# Side chain by side chain: a minibinder for a thioredoxin domain

The target, a thioredoxin domain-containing protein from Alphaproteobacteria: MPVAAHATSDVELLPEPQLGDDGLHVQDWFLQSFLDIGEDLAEAQANGKGLVVVFEQSGCPYCREMHRVNLRDAAIVEQIRATFDVLQLDLRGSRAVTDTDGEELPERELARKWGVVFTPTLIFIPRDADPAGEPANTTAAAVMPGYFKPFHFASMFDYVATGAWRDRHFQDFITARAEKLREEGAEVEIWD

The starting minibinder, 64 residues long: MSEEKKLLLEVLDFLEKNPKSYPVFVIDLSMFSDGSGKDPIVNAGKDAEKMREFVKKVREELKK

Computed backbone of the complex, before any changes:
């Protein structure tokens, strides 16, 4: 997709997401899961996609910003849906989640196991990942703790989906991507 | 110290203890410091030495 993020002022905005009963923002296209990460990953891979696990929590200002800005950008959402399933977990949640090493933990304990302490945190599992009986986070191509503005956010999805993460630093990838977009006449805001 | 900075220090402790947990870890220091850092810091590969270098670099940036 040549200009997937639409880094210009002509962004098409999706409706403002609502809060669910758990206090997390609702996205209709997020994966509805039985909370078995191995099954979720296998399903994503059967469709040629990776899996993003996003930890959020109720009352999280950066989570709200991600949902109200990044995930209201129709081009970004289209890009994500083309290449990943997204599993939303609650940093403080109690639902039992089965990791790819077979361990079943409440959401909050899975977060602790994977070293996730703040929200949002996105963990990108590439479409060719094979956990091989290890915890799923060990196959992650990238982890994005905290809120990243739309250009870096969208760029991370491309970075993982294209396989660039295997042999290029993210900084070099986004610099090259920004330079290419500017050569094509796009307005690009890399930082801030 | 900001709450985000305290949480980042906790992540760094985890990474020191578990240096092979993630092949790539991206941090936007502008979100976790008072705006002095402008580029993400990336750890490429599952090399414990590179993870130690990454953690040390981030700790130094947080002291600025």
């Amino acid at each position: 997709m040549p200009v997937a993020a639409h880094a210009t002022s002509d962004v098409e905005l999706l409706p403002e997401p609502q809060l669910g009963d758990d206090g997390l923002h609702v996205q209709d296209w997020f994966l509805q899961s039985f909370l078995d990460i191995g099954e979720d990953l296998a399903e994503a891979q059967a469709n040629g996609k990776g899996l993003v696990v996003v930890f959020e929590q109720s009352g999280c200002p950066y989570c709200r910003e991600m949902h109200r800005v990044n995930l209201r950008d129709a081009a970004i959402v289209e890009q994500i849906r083309a290449t990943f399933d997204v599993l939303q977990l609650d940093l403080r949640g109690s639902r039992a989640v089965t990791d790819t090493d077979g361990e079943e933990l409440p959401e909050r304990e899975l977060a602790r196991k994977w070293g996730v302490v703040f929200t949002p945190t996105l963990i990108f599992i590439p479409r060719d990942a094979d956990p091989a009986g290890e915890p799923a986070n060990t196959t992650a191509a990238a982890v994005m703790p905290g809120y990243f503005k739309p250009f870096h956010f969208a760029s991370m999805f491309d970075y993982v989906a294209t396989g660039a993460w295997r042999d290029r630093h993210f900084q070099d990838f986004i610099t090259a991507r920004a330079e290419k977009l500017r050569e094509e006449g796009a307005e690009v805001e890399i930082w801030d | 110290m900001s709450e985000e900075k305290k949480l980042l220090l906790e992540v760094l402790d985890f990474l020191e203890k578990n240096p092979k947990s993630y092949p790539v870890f991206v941090i936007d220091l502008s979100m976790f410091s008072d705006g002095s850092g402008k580029d993400p810091i990336v750890n490429a590969g599952k090399d414990a030495e590179k993870m130690r270098e990454f953690v040390k670099k981030v700790r130094e940036e947080l002291k600025k």

The binder's first helix lies against target residues Trp114, Gly115, Val117 and Phe118. Its first strand pairs with the target strand around Val143, while its second strand and the preceding loop reach the target's Phe170, Gln171 and Trp191. Every structure and outcome here is computed, not measured.

## p.Val24Trp and p.Asp39Phe

Binder Val24 touches the target's Ala141 and Ala142 and shares a backbone hydrogen bond with Val143. Binder Asp39, in a loop, hydrogen-bonds to target Trp191. With both changes, affinity will probably decrease.

No reliable pose emerges, and the starting design stays. Tryptophan may crowd the paired strands, but neither change is tested alone.

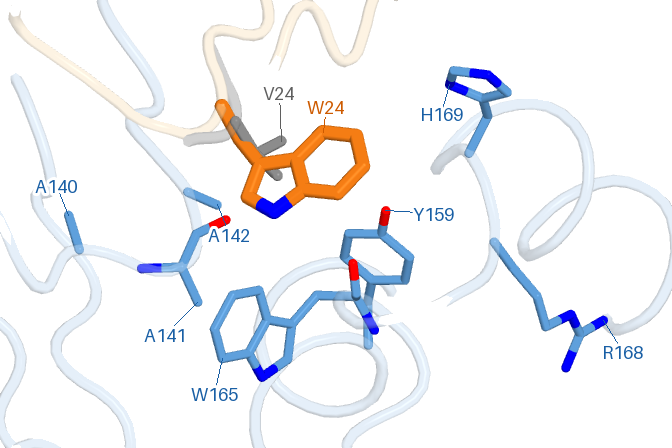
The p.Val24Trp change near target Ala141, Ala142 and Tyr159, with the old side chain gray, the new one orange and target residues blue. Here and below, any dashes link polar atoms that lie close in one sampled model; the text goes by what most predictions agree on, which may be fewer bonds.

## p.Asp39Ile and p.Ile41Thr

This candidate replaces binder Asp39, the partner of target Trp191, and second-strand Ile41, which has no consistent target contact. The pair is predicted to be highly beneficial for binding and becomes the best design so far.

Ile39 nestles against the target's His152, Phe170 and Trp191, while Thr41 meets His169 and Phe170. This aromatic patch plausibly prefers a hydrocarbon to a charged group, although the two changes' contributions cannot be separated.

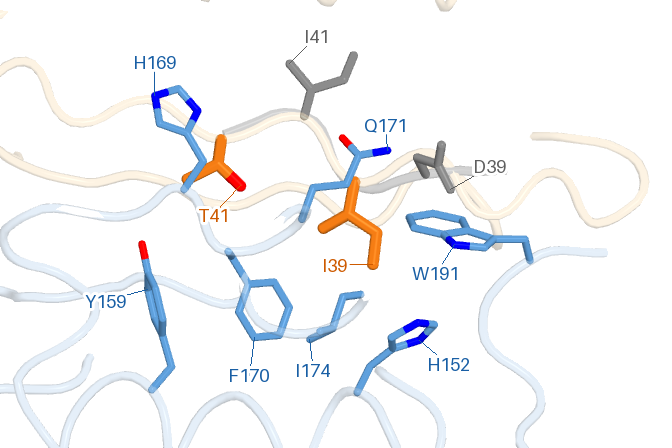
The p.Asp39Ile and p.Ile41Thr changes with target His152, His169, Phe170 and Trp191.

## p.Val11Phe

In the binder's first helix, Val11 only grazes target Gly115, Val117 and Phe118. Phenylalanine here is likely a setback and is not kept.

The ring reaches the target's Gly115, Phe118, Val143 and Pro145, but binder Glu4 and Thr41 lose contacts. Its bulk may disturb how the rest of the binder sits.

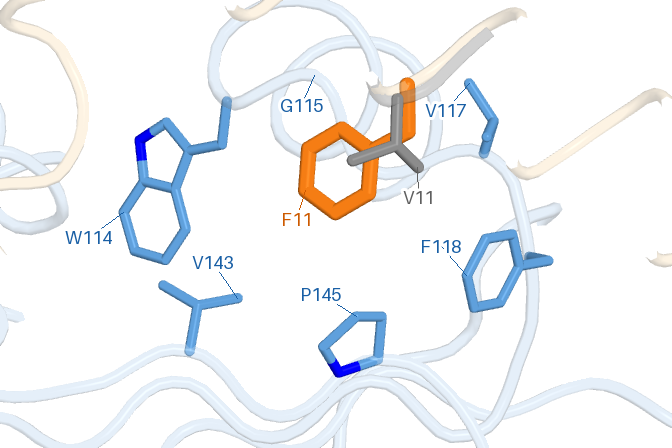
The p.Val11Phe change with target Gly115, Phe118, Val143 and Pro145.

## p.Phe25Val

Phe25, on the binder's first strand, rests on target Val143 and Pro145. With valine in its place, affinity will probably increase, so the change carries forward.

Val25 touches only Val143, but binder Val24 regains a backbone hydrogen bond to that residue, lost with the changes at 39 and 41. A small, beta-branched side chain suits a strand and may let the two backbones settle together.

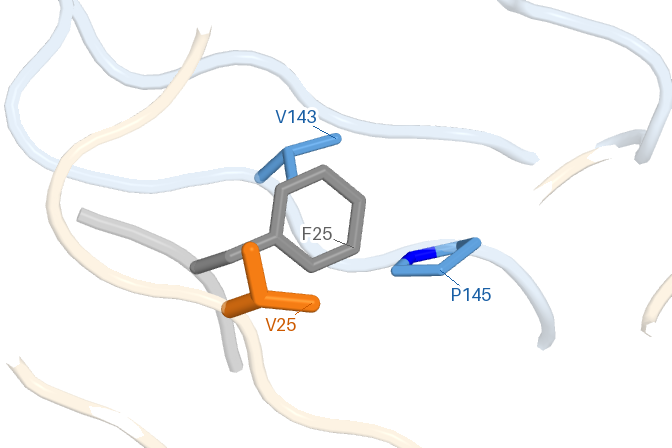
The p.Phe25Val change with target Val143 and Pro145.

## p.Tyr22Leu

From a binder loop, Tyr22 hydrogen-bonds to the backbone of target Trp114 and touches Ile123, Asn137 and Val143. Leucine is predicted to be severely detrimental to binding, and tyrosine stays.

This candidate cannot be placed reliably on the target. Leucine has neither ring nor hydroxyl, so it probably sacrifices both packing and a polar anchor.

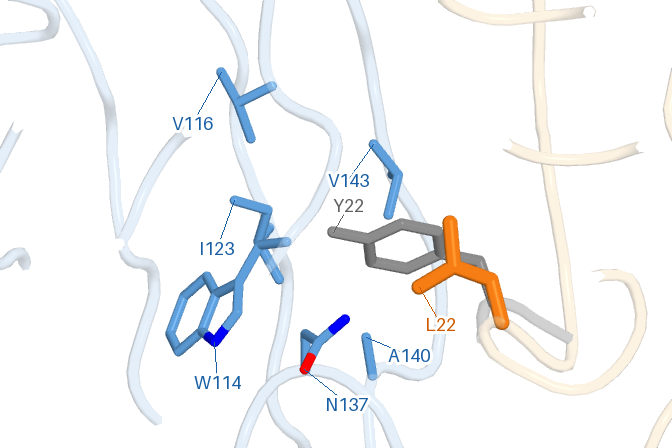
The p.Tyr22Leu change with target Trp114, Ile123, Asn137 and Val143.

## p.Phe14Leu

Phe14, in the binder's first helix, lies against target Trp114 and Gly115. Swapping it for leucine is likely a major setback, and the change is dropped.

Leu14 touches Gly115 and Val117 but misses Trp114, and binder Leu7 loses target Val117. A flat ring may cover the exposed backbone around a glycine better than a branched chain can.

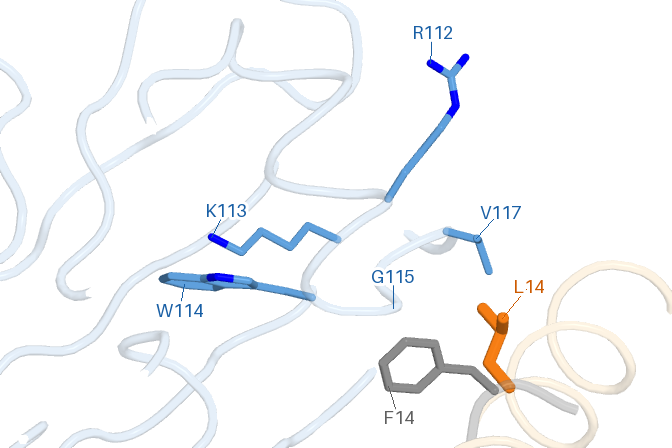
The p.Phe14Leu change with target Trp114, Gly115 and Val117.

## p.Lys46Tyr

Binder Lys46, in a loop, hydrogen-bonds to the backbone of target Thr138. With tyrosine there, affinity will probably stay put, leaving the best design so far unchanged.

Tyr46 merely brushes the target's Thr138 and Ala140. The lost hydrogen bond may be worth little, as is common where water can substitute.

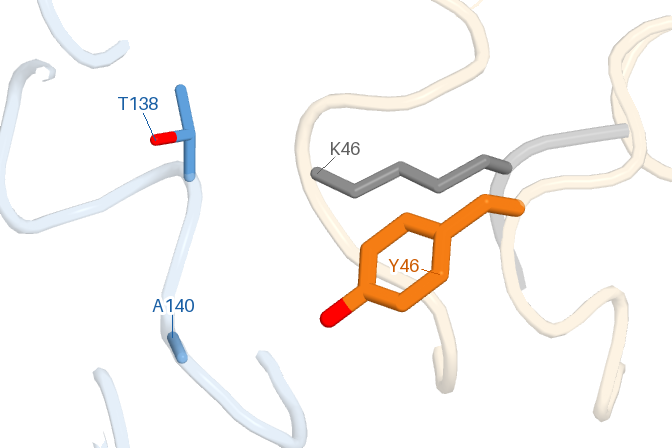
The p.Lys46Tyr change with target Thr138 and Ala140.

## p.Tyr22Ile and p.Lys46Arg

Binder Tyr22 and Lys46 both hydrogen-bond to the target's backbone, at Trp114 and Thr138 respectively. Together, these changes are predicted to harm binding greatly, and neither is kept.

Arg46 preserves the bond to Thr138, whereas Ile22 retains only target Val143. Losing tyrosine is the likelier cause, given the leucine result at 22, though this candidate does not isolate it.

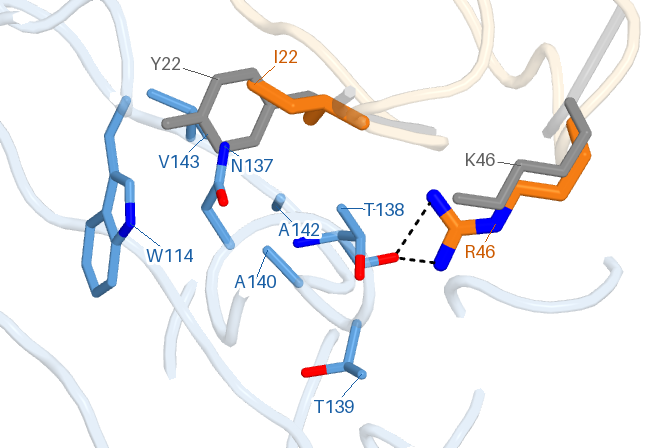
The p.Tyr22Ile and p.Lys46Arg changes with target Trp114, Thr138 and Val143.

## p.Ser21Ile

Binder loop residue Ser21 makes only glancing contact with target Asn137 and Thr138. Isoleucine is likely an improvement and joins the best design so far.

Ile21 leans on Asn137, and neighboring Tyr22 gains a hydrogen bond to the same target residue. The larger side chain may steady the loop enough to outweigh losses elsewhere, including binder Val26's backbone bond to target Val143.

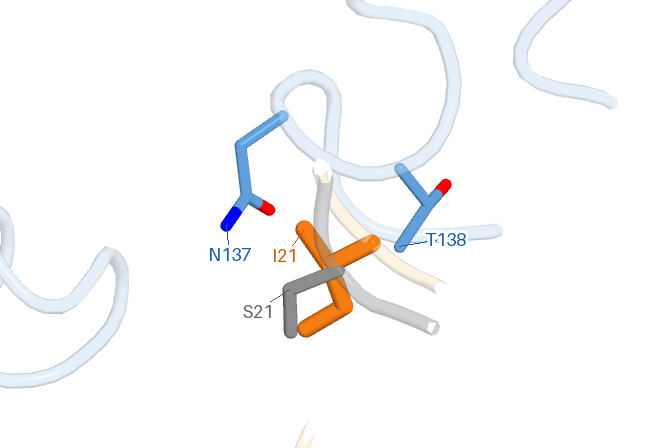
The p.Ser21Ile change with target Asn137 and Thr138.

## p.Pro40Leu

In the best design so far, binder loop residue Pro40 has no lasting contact with the target. If it becomes leucine, affinity will probably hold steady, so proline remains.

Leu40 finds no regular partner either, which may explain the indifference. Binder Val26 recovers its backbone bond to target Val143 without evident benefit.

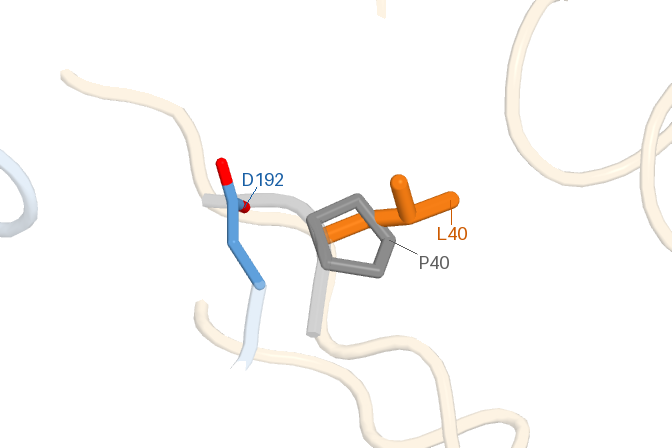
The p.Pro40Leu change with target Asp192.

## p.Tyr22Trp

Binder Tyr22 now hydrogen-bonds to the target's Trp114 backbone and Asn137, and also touches Ile123, Ala140 and Val143. Tryptophan is predicted to be strongly detrimental to binding and is set aside.

Trp22 keeps Val143 and bonds to the Asn137 backbone, but loses Trp114, Ile123 and Ala140. Aromatic character alone seems insufficient: tyrosine's shape and hydroxyl position probably both matter.

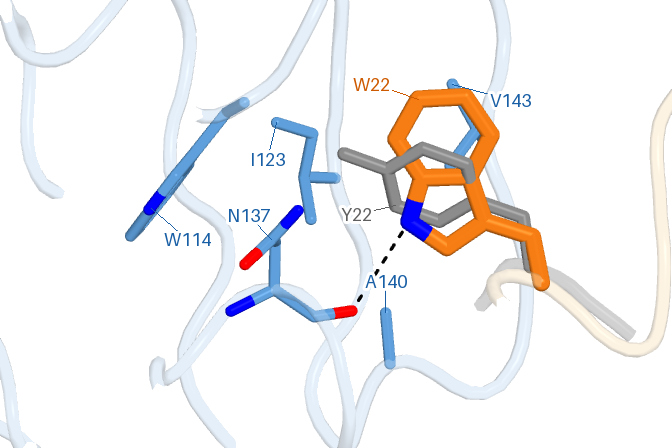
The p.Tyr22Trp change with target Trp114, Ile123, Asn137 and Val143.

## p.Phe14Leu alongside Ile21

With Ile21 in the binder, Phe14 still sits against target Trp114 and Gly115. In this setting, leucine is likely a large setback, and phenylalanine stays.

Leu14 again trades Trp114 for Val117, while binder Leu7, Val11 and Ile21 lose contacts. Seeing the same trade in two backgrounds strengthens the case for the ring.

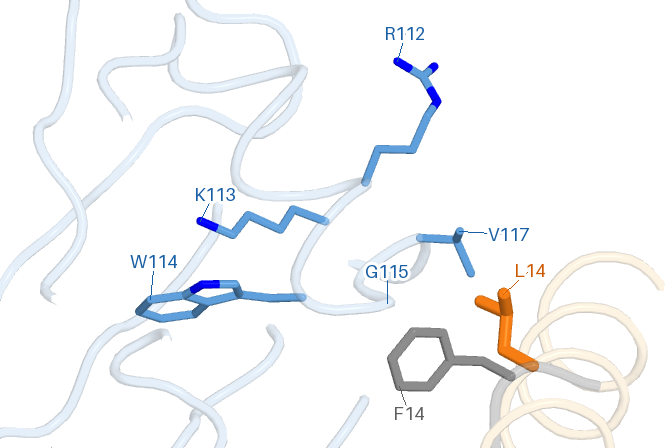
The p.Phe14Leu change with target Lys113, Trp114, Gly115 and Val117.

## p.Pro40Ile

This candidate puts isoleucine in place of binder Pro40, which lacks a stable target partner. Affinity will probably be about the same, and the change is not adopted.

Ile40 also makes no persistent contact. As with leucine, extra hydrophobic surface seems to offer little when it has nothing to rest on.

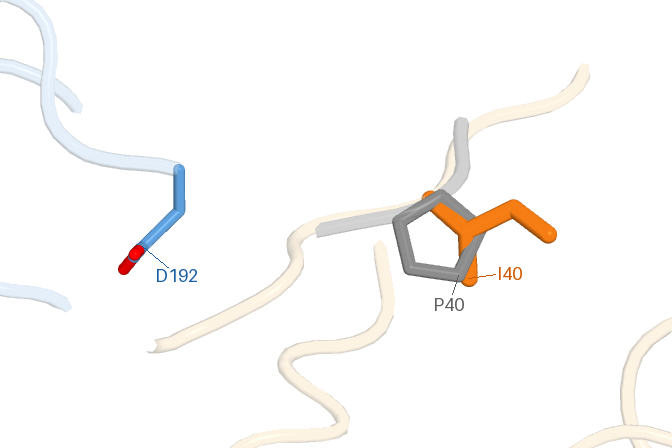
The p.Pro40Ile change with target Asp192.

## p.Val25Trp

Val25, on the binder's first strand, touches target Val143. Applied here, tryptophan is predicted to be very damaging to binding, so valine stays.

Trp25 contacts target Pro145 instead, the binder shifts, and its Leu7, Val11 and Tyr22 lose contacts. Valine ranks above both phenylalanine and tryptophan, suggesting that space here is limited.

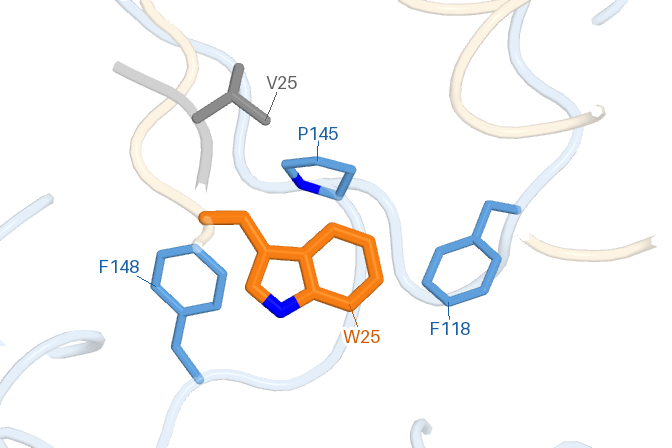
The p.Val25Trp change with target Phe118, Pro145 and Phe148, the old binder overlaid on the new pose.

## p.Phe14Glu

Here glutamate replaces binder Phe14, the helix residue covering target Trp114 and Gly115. The change is likely a severe setback and is not kept.

Glu14 touches only target Val117, which binder Leu7 loses. Like leucine, glutamate probably cannot replace the ring's packing, and its charge may be costly to shield from water.

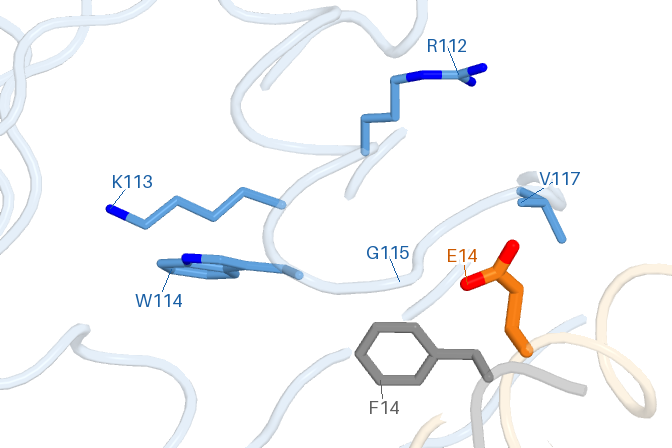
The p.Phe14Glu change with target Trp114, Gly115 and Val117.

## The design with p.Ser21Ile, p.Phe25Val, p.Asp39Ile and p.Ile41Thr

The best design overall: MSEEKKLLLEVLDFLEKNPKIYPVVVIDLSMFSDGSGKIPTVNAGKDAEKMREFVKKVREELKK

It is predicted to bind far better than the start, with a confidently modelled interface.

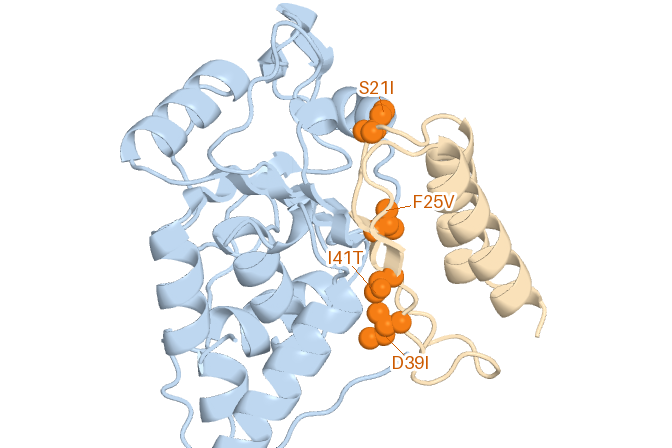
The whole final complex, target pale blue and binder pale orange, with side chains that differ from the start as orange spheres.

## What this target wants

The predictions favor tyrosine at binder position 22, hydrogen-bonded to the target's Trp114 backbone, and phenylalanine at 14, covering Trp114 and Gly115. Along the target's Val143 strand, they favor compact valine at 25, flanked by Val24 and Val26. They also favor isoleucine at 21, against target Asn137, and Ile39 and Thr41 as a pair, against target His152, Phe170 and Trp191.

Binder positions 40 and 46 appear tolerant of the single changes tried. The predictions argue against large rings at 11 or 25 and against replacing Phe14 or Tyr22, even when the replacement makes new contacts.